The target is a DUF7674 family protein from Achromobacter.

Target sequence: MMEVLRGFVNKFRQCEFIRCGLEDEVEYWGEDIPVMLLFARIGREIVENFDKTPLETRRWIFSLIEEGMSDPDLNLQNHVATGLLEALDGSMKRDGYAMGDEISCQLGKQSQEYLVEWQKWSN

Starting minibinder sequence: QTLEEAERIAKEAVELYERVKALAGNEKGGPLPFLAAKVSSVIEMKEKGLVEPGIEPAERAIKALKKIEEYLKQ

Structure prediction before any mutation:
Amino acid sequence: MMEVLRGFVNKFRQCEFIRCGLEDEVEYWGEDIPVMLLFARIGREIVENFDKTPLETRRWIFSLIEEGMSDPDLNLQNHVATGLLEALDGSMKRDGYAMGDEISCQLGKQSQEYLVEWQKWSN
Amino acid sequence: QTLEEAERIAKEAVELYERVKALAGNEKGGPLPFLAAKVSSVIEMKEKGLVEPGIEPAERAIKALKKIEEYLKQ
């Protein structure tokens, strides 16, 4: 169970700004950090670094997100959705952020459907 | 954002989740399956003494769960 979640998180470590963000989170909270906080950190790092992320890296990142949202493991899907995607959505919709539409265009179908549905129930 | 407030909000989120899950039965109920992970993470954060990070997720869960409950009772 936890191995699946941490394994998925670890796939993002090939991207240096994500790896550094994950390492900072573990340093701050400790090695026993709840994995949901790691998922949320990935979402924030993607937004903070989007404008300087090459196209091929963007495609790879968003393909991984959609892979997680399409995975038959519901626990993994739920962590990607409530941790990663919600943090990403909140970060990209903050005042003064310019790249929100471009990020939204990169999200796959399952990811976009989740965020639309979530907004319907979180207001 | 006291420890007592965080404990109350986490307890409310868990109790509401269980009530709404029971009310929904086998029906998916919108984002209800995703809320399981959010509620579980709220419990874990509380158990590990991470008071502040757990408050907002619990409040969001409660807000969504109340809407789902209203929908299911119609």
């Amino acid at each position: 169970m936890m191995e699946v979640l941490r394994g998925f998180v670890n796939k993002f470590r090939q991207c240096e700004f994500i790896r550094c963000g994950l390492e900072d989170e573990v340093e701050y909270w400790g090695e026993d950090i709840p994995v949901m906080l790691l998922f949320a950190r990935i979402g924030r790092e993607i937004v903070e670094n989007f404008d300087k992320t090459p196209l091929e890296t963007r495609r790879w990142i968003f393909s991984l997100i959609e892979e997680g949202m399409s995975d038959p493991d519901l626990n993994l899907q739920n962590h990607v959705a409530t941790g990663l995607l919600e943090a990403l959505d909140g970060s990209m919709k903050r005042d003064g952020y310019a790249m929100g539409d471009e990020i939204s265009c990169q999200l796959g179908k399952q990811s976009q459907e989740y965020l639309v549905e979530w907004q319907k129930w979180s207001n | 954002q006291t420890l007592e407030e965080a404990e109350r909000i986490a307890k409310e989120a868990v109790e509401l989740y269980e009530r709404v899950k029971a009310l929904a039965g086998n029906e998916k109920g919108g984002p209800l399956p995703f809320l399981a992970a959010k509620v579980s993470s709220v419990i874990e954060m509380k158990e590990k003494g991470l008071v502040e990070p757990g408050i907002e997720p619990a409040e969001r869960a409660i807000k969504a769960l109340k809407k789902i409950e209203e929908y299911l009772k119609q």

Every structure and binding outcome here comes from computation, with no experimental measurement behind it.

Binder A37, in helix 2, rests against target N78. What happens with A37M?

Prediction: The mutant scores below the starting design, which stays the running best. It has no reliably modelled position on the target, so its contacts are unknown. Methionine may be too long for the space beside N78.

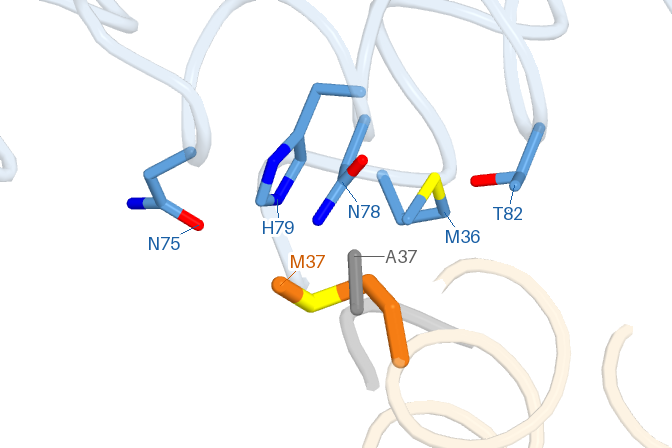
A37M near target M36, N75, N78, H79 and T82, with the old side chain in gray, the new one in orange and target residues in blue. Here and below, any dashes link polar atoms that lie close in one sampled model; the text follows the consensus of the predictions, so the two can differ.

Binder K38, in helix 2, lies against target T82 and forms a salt bridge with target E86. How does K38I fare?

Prediction: Computed binding goes down, and the arrangement of the complex is uncertain. Isoleucine cannot pair with a glutamate, so losing the salt bridge is a likely cause. K38 stays.

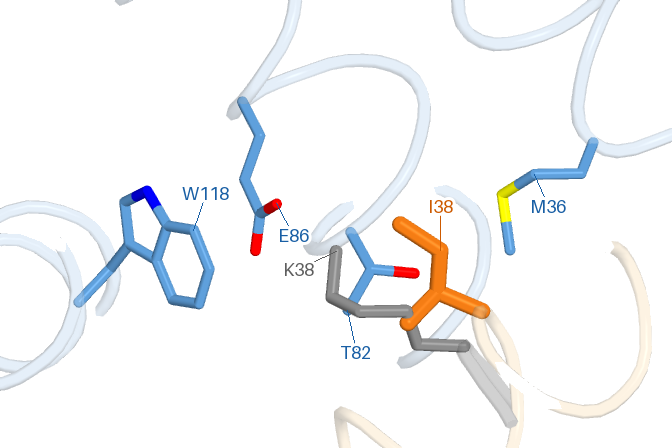
K38I with target M36, T82, E86 and W118.

In helix 3, binder K67 touches target W121 and N123 and hydrogen bonds to the N123 backbone. What does K67D do?

Prediction: Predicted affinity is much lower, with no dependable placement of the binder, so K67 is kept. Aspartate probably lacks both the reach to cover the tryptophan and the donor group for that hydrogen bond.

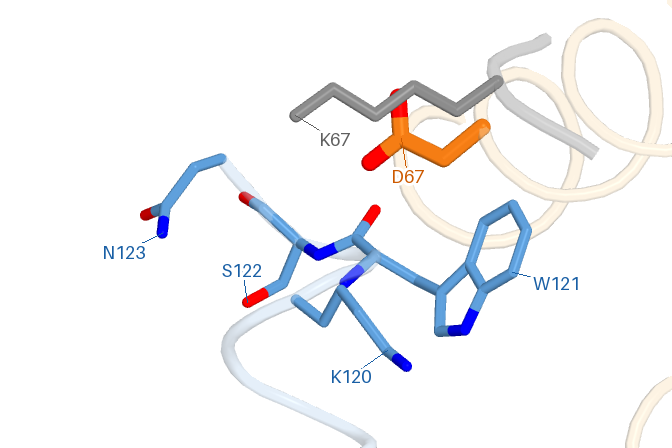
K67D laid onto the running best's pose, with target K120, W121, S122 and N123.

Binder K48, in helix 2, contacts target D32 and P34, making a salt bridge with D32 and a hydrogen bond to its backbone. What follows from K48N?

Prediction: This mutant is a poorer predicted binder and is set aside. Its contacts cannot be read with confidence, but a short, neutral asparagine would be expected to give up the charge pairing with D32.

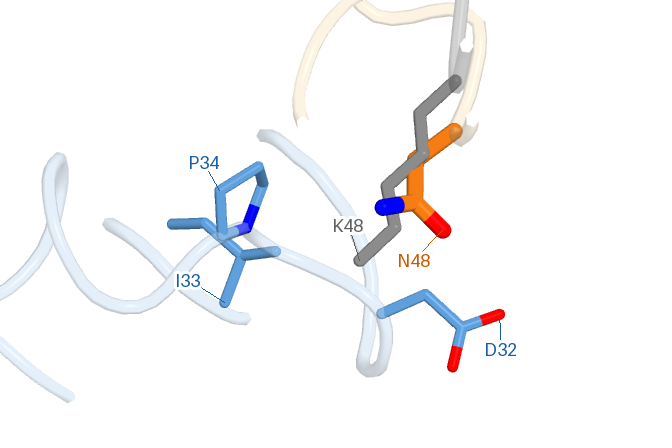
K48N beside target D32, I33 and P34.

Binder I68, in helix 3, leans on target W121. How does I68H compare?

Prediction: Computed binding is about the same, and I68 remains. Histidine also meets W121, while binder K67 gains a hydrogen bond to the backbone of target K120. The small ring seems an adequate substitute, with no clear advantage.

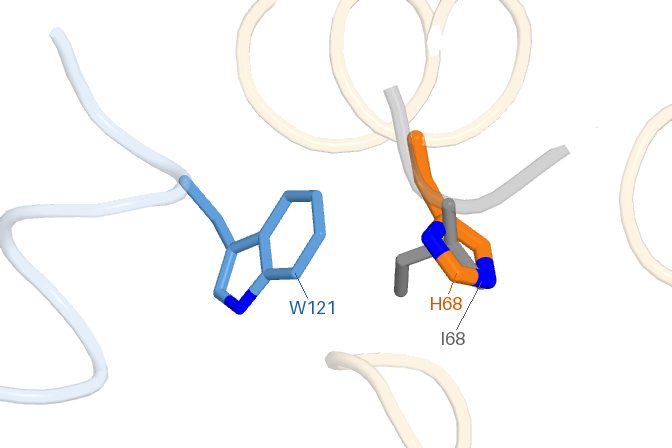
I68H next to target W121.

Binder K38 still touches target T82 and pairs with target E86. What is the effect of K38D?

Prediction: The mutant scores far below the running best and settles into no trustworthy complex. Aspartate would put a negative charge near E86, and repulsion could explain why it costs more than neutral isoleucine does. K38 stays.

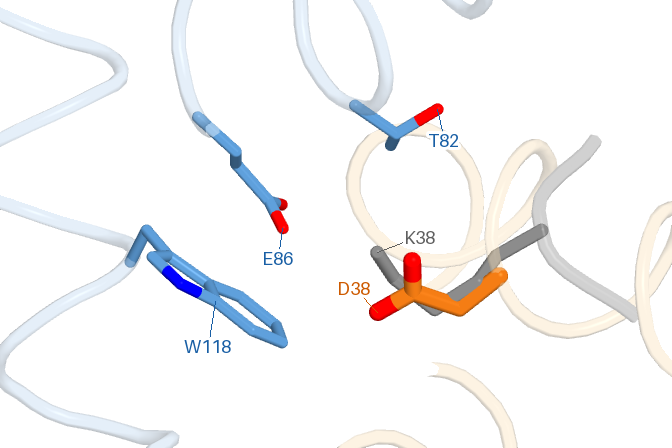
K38D overlaid on the running best's pose, with target T82, E86 and W118.

Near the start of helix 2, binder F34 contacts target N78, A81 and Y114. Where does F34P land?

Prediction: Computed binding goes up sharply, and this mutant becomes the running best. The proline touches only Y114, and binder A37 loses its contact with N78, so added contacts cannot explain the gain. Proline often suits the first turn of a helix and may steady the backbone here, or removing the bulky ring may ease the fit.

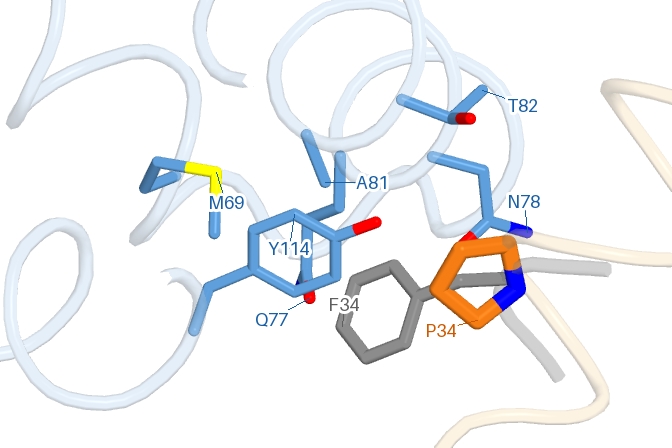
F34P among target M69, Q77, N78, A81, T82 and Y114.

Binder P34 now sits against target Y114. What happens with P34H?

Prediction: Predicted affinity is far lower, so proline stays. Histidine touches target N78, A81 and Y114 and hydrogen bonds to N78, and binder A37 meets N78 again. This resembles the phenylalanine arrangement, suggesting that proline's shape or rigidity matters more than these extra contacts.

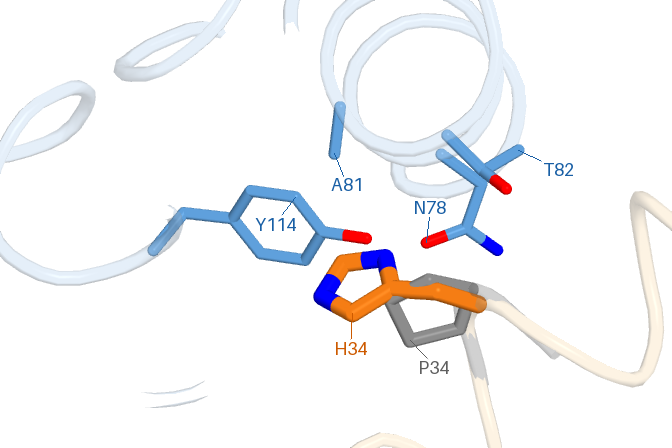
Binder P34H with target N78, A81, T82 and Y114.

Binder E44, in helix 2, touches the target's own P34, a loop residue. How does E44L fare?

Prediction: The mutant is a much poorer predicted binder, and E44 is retained. Leucine still touches target P34, so the contacts leave the drop unexplained. Glutamate's charge may matter.

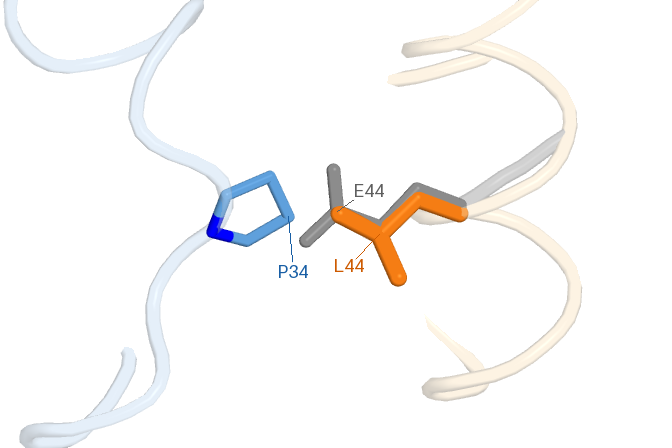
E44L beside target P34.

Back in the first turn of helix 2, binder P34 has target Y114 as its partner. What does P34W do?

Prediction: Computed binding goes down steeply, although tryptophan reaches both Y114 and target E117. Phenylalanine, histidine and tryptophan all trail proline by a wide margin, which suggests a preference for a compact, rigid residue. Proline is kept.

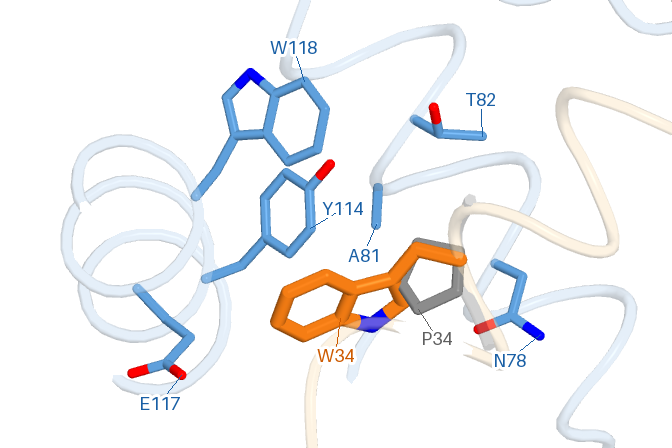
Binder P34W among target N78, A81, T82, Y114, E117 and W118.

Binder E44 carries a negative charge next to target P34. What comes of reversing it with E44K?

Prediction: This mutant scores far below the running best and is dropped. Lysine keeps the contact with target P34, while binder K67 no longer rests on target N123. Since neutral and positive replacements both do badly, the negative charge may be useful, though no salt bridge is seen to account for it.

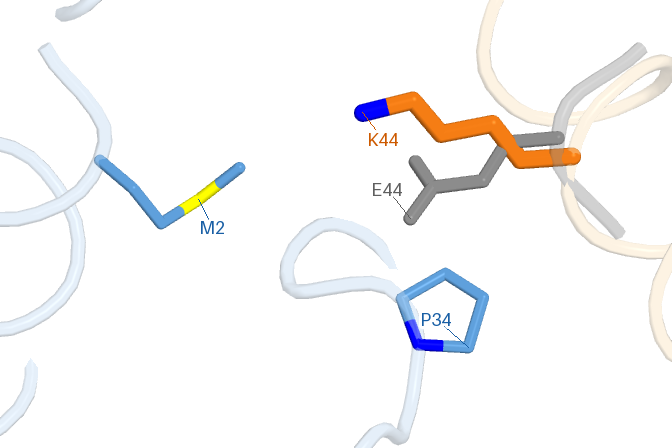
E44K with target M2 and P34.

At the start of helix 3, binder P53 nestles against target W29 and L37. How does P53A compare?

Prediction: Predicted affinity is much lower, and the binder's placement becomes uncertain. Alanine offers less nonpolar surface and less backbone restraint than proline, and either loss could be responsible. P53 stays.

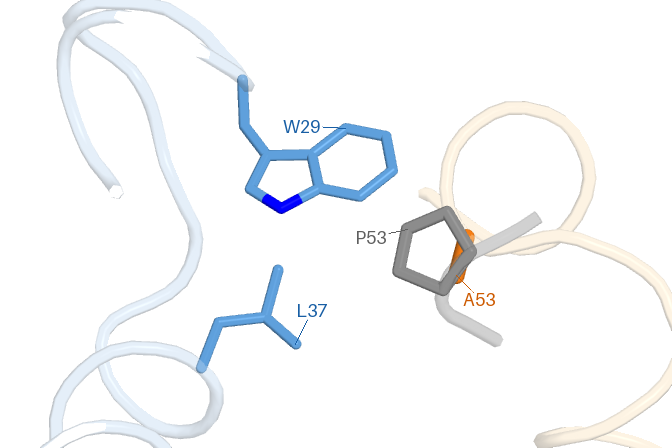
P53A superimposed on the running best's pose, with target W29 and L37.

Binder R60, in helix 3, forms a salt bridge with target E86. What is the effect of R60L?

Prediction: The mutant scores about level with the running best, which keeps R60. Leucine loses the salt bridge and only grazes target W118. That bridge appears dispensable, perhaps because binder K38 also pairs with E86.

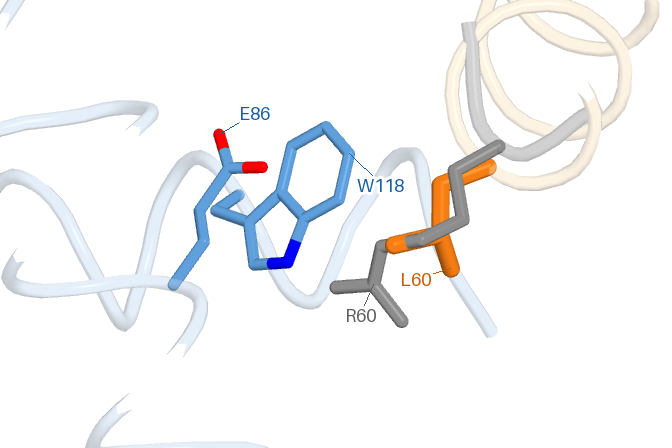
R60L near target E86 and W118.

Binder G30, in the loop before helix 2, makes only faint contact with target E117. Where does G30L land?

Prediction: It scores above the running best and takes its place, carrying F34P along. Leucine lies against target W121. Elsewhere, binder K38 gains a hydrogen bond to the backbone of target T82, and the backbone of binder P33 loses its hydrogen bond to target N78. Extra nonpolar cover for the tryptophan is a plausible source of the gain.

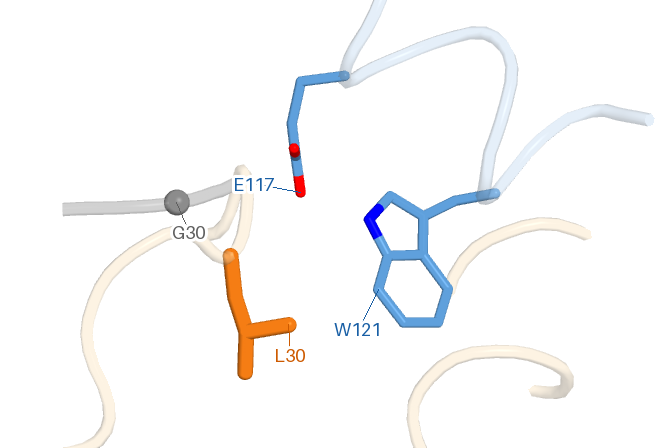
G30L with target E117 and W121.

Binder P53 continues to touch target W29 and L37. What follows from P53D?

Prediction: Computed binding goes down, and proline remains. Aspartate holds the W29 contact but loses L37. As with alanine, the result suggests that proline's nonpolar ring fits this hydrophobic patch better.

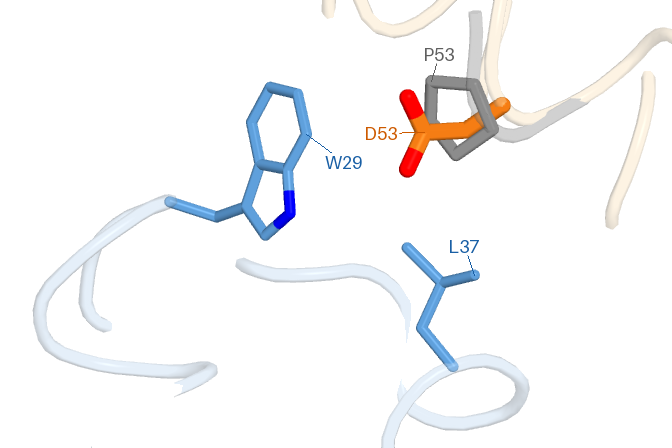
P53D beside target W29 and L37.

Binder I68 is among the side chains gathered around target W121. What happens with I68Y?

Prediction: The mutant is a far poorer predicted binder, so I68 stays. Tyrosine still touches W121, the binder P33 backbone regains its hydrogen bond to target N78, and binder R60 makes a salt bridge with target E86 that the running best does not steadily show. These contacts do not explain the loss. Because histidine is tolerated in the starting design, tyrosine's greater size may be the problem.

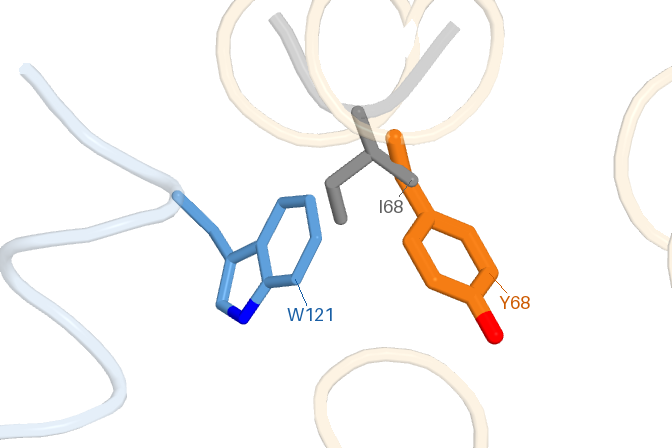
I68Y next to target W121.

Binder P57, in helix 3, has no consistent contact with the target. What does P57F do?

Prediction: Predicted affinity is higher, and the mutant becomes the running best. Phenylalanine reaches target M36 and L37, probably extending the hydrophobic contact made by binder M45 and P53. Removing a proline from within the helix may also help.

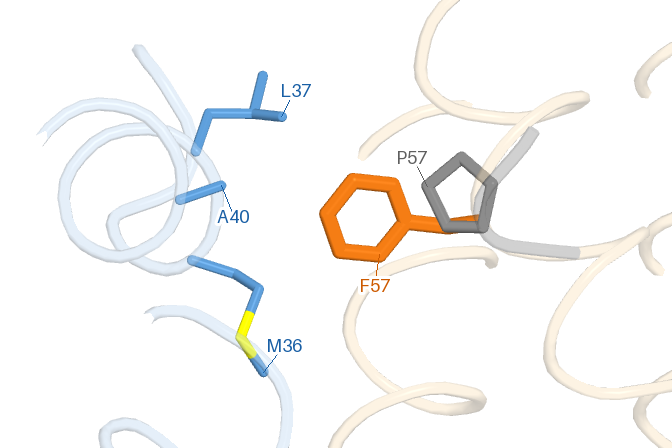
P57F with target M36, L37 and A40.

The best design overall combines G30L, F34P and P57F. It scores far above the starting design, and its interface is modelled with confidence.

Final sequence: QTLEEAERIAKEAVELYERVKALAGNEKGLPLPPLAAKVSSVIEMKEKGLVEPGIEFAERAIKALKKIEEYLKQ

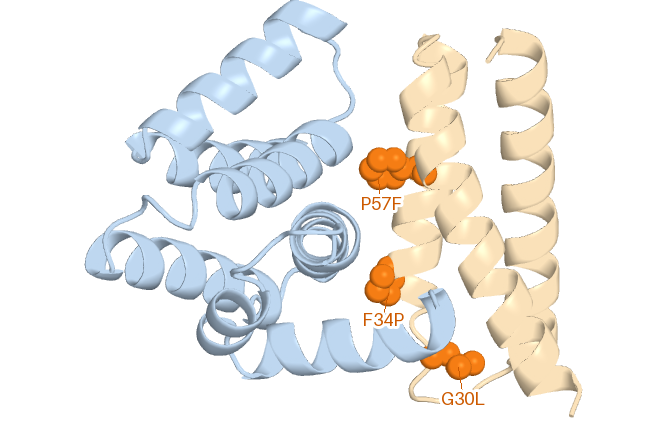
The whole final complex, with the target in pale blue, the binder in pale orange and the side chains changed by G30L, F34P and P57F as orange spheres.

The predictions favor a binder that covers two hydrophobic areas of this target. At target W118 and W121, binder L35 and A64 meet the first tryptophan, while L30, P31, A64, K67, I68 and Y71 surround the second. At target W29, P34, M36 and L37, the nonpolar cover comes from binder M45, L50, P53 and F57. Leucine at binder position 30 and phenylalanine at 57 each raise computed binding, apparently by reaching surface that the earlier residue leaves untouched. Positions that are never edited have only their modelled contacts to support them.

Proline is favored at binder positions 34 and 53, both near helix starts. In the final complex, binder P34 touches target N78 and Y114. Lysine is favored at 38 for target T82 and E86, at 48 for target D32, and at 67 for target W121 and the N123 backbone. Binder E44 is worth keeping, though the reason is unclear, whereas binder R60 can give way to leucine with little predicted change.

The predictions argue against swapping those lysines for shorter neutral or acidic residues, and against aromatic rings at binder position 34, methionine at 37, leucine or lysine at 44, alanine or aspartate at 53, and tyrosine at 68. They favor side chains whose size, shape and charge suit the site, even over ones that make more contacts.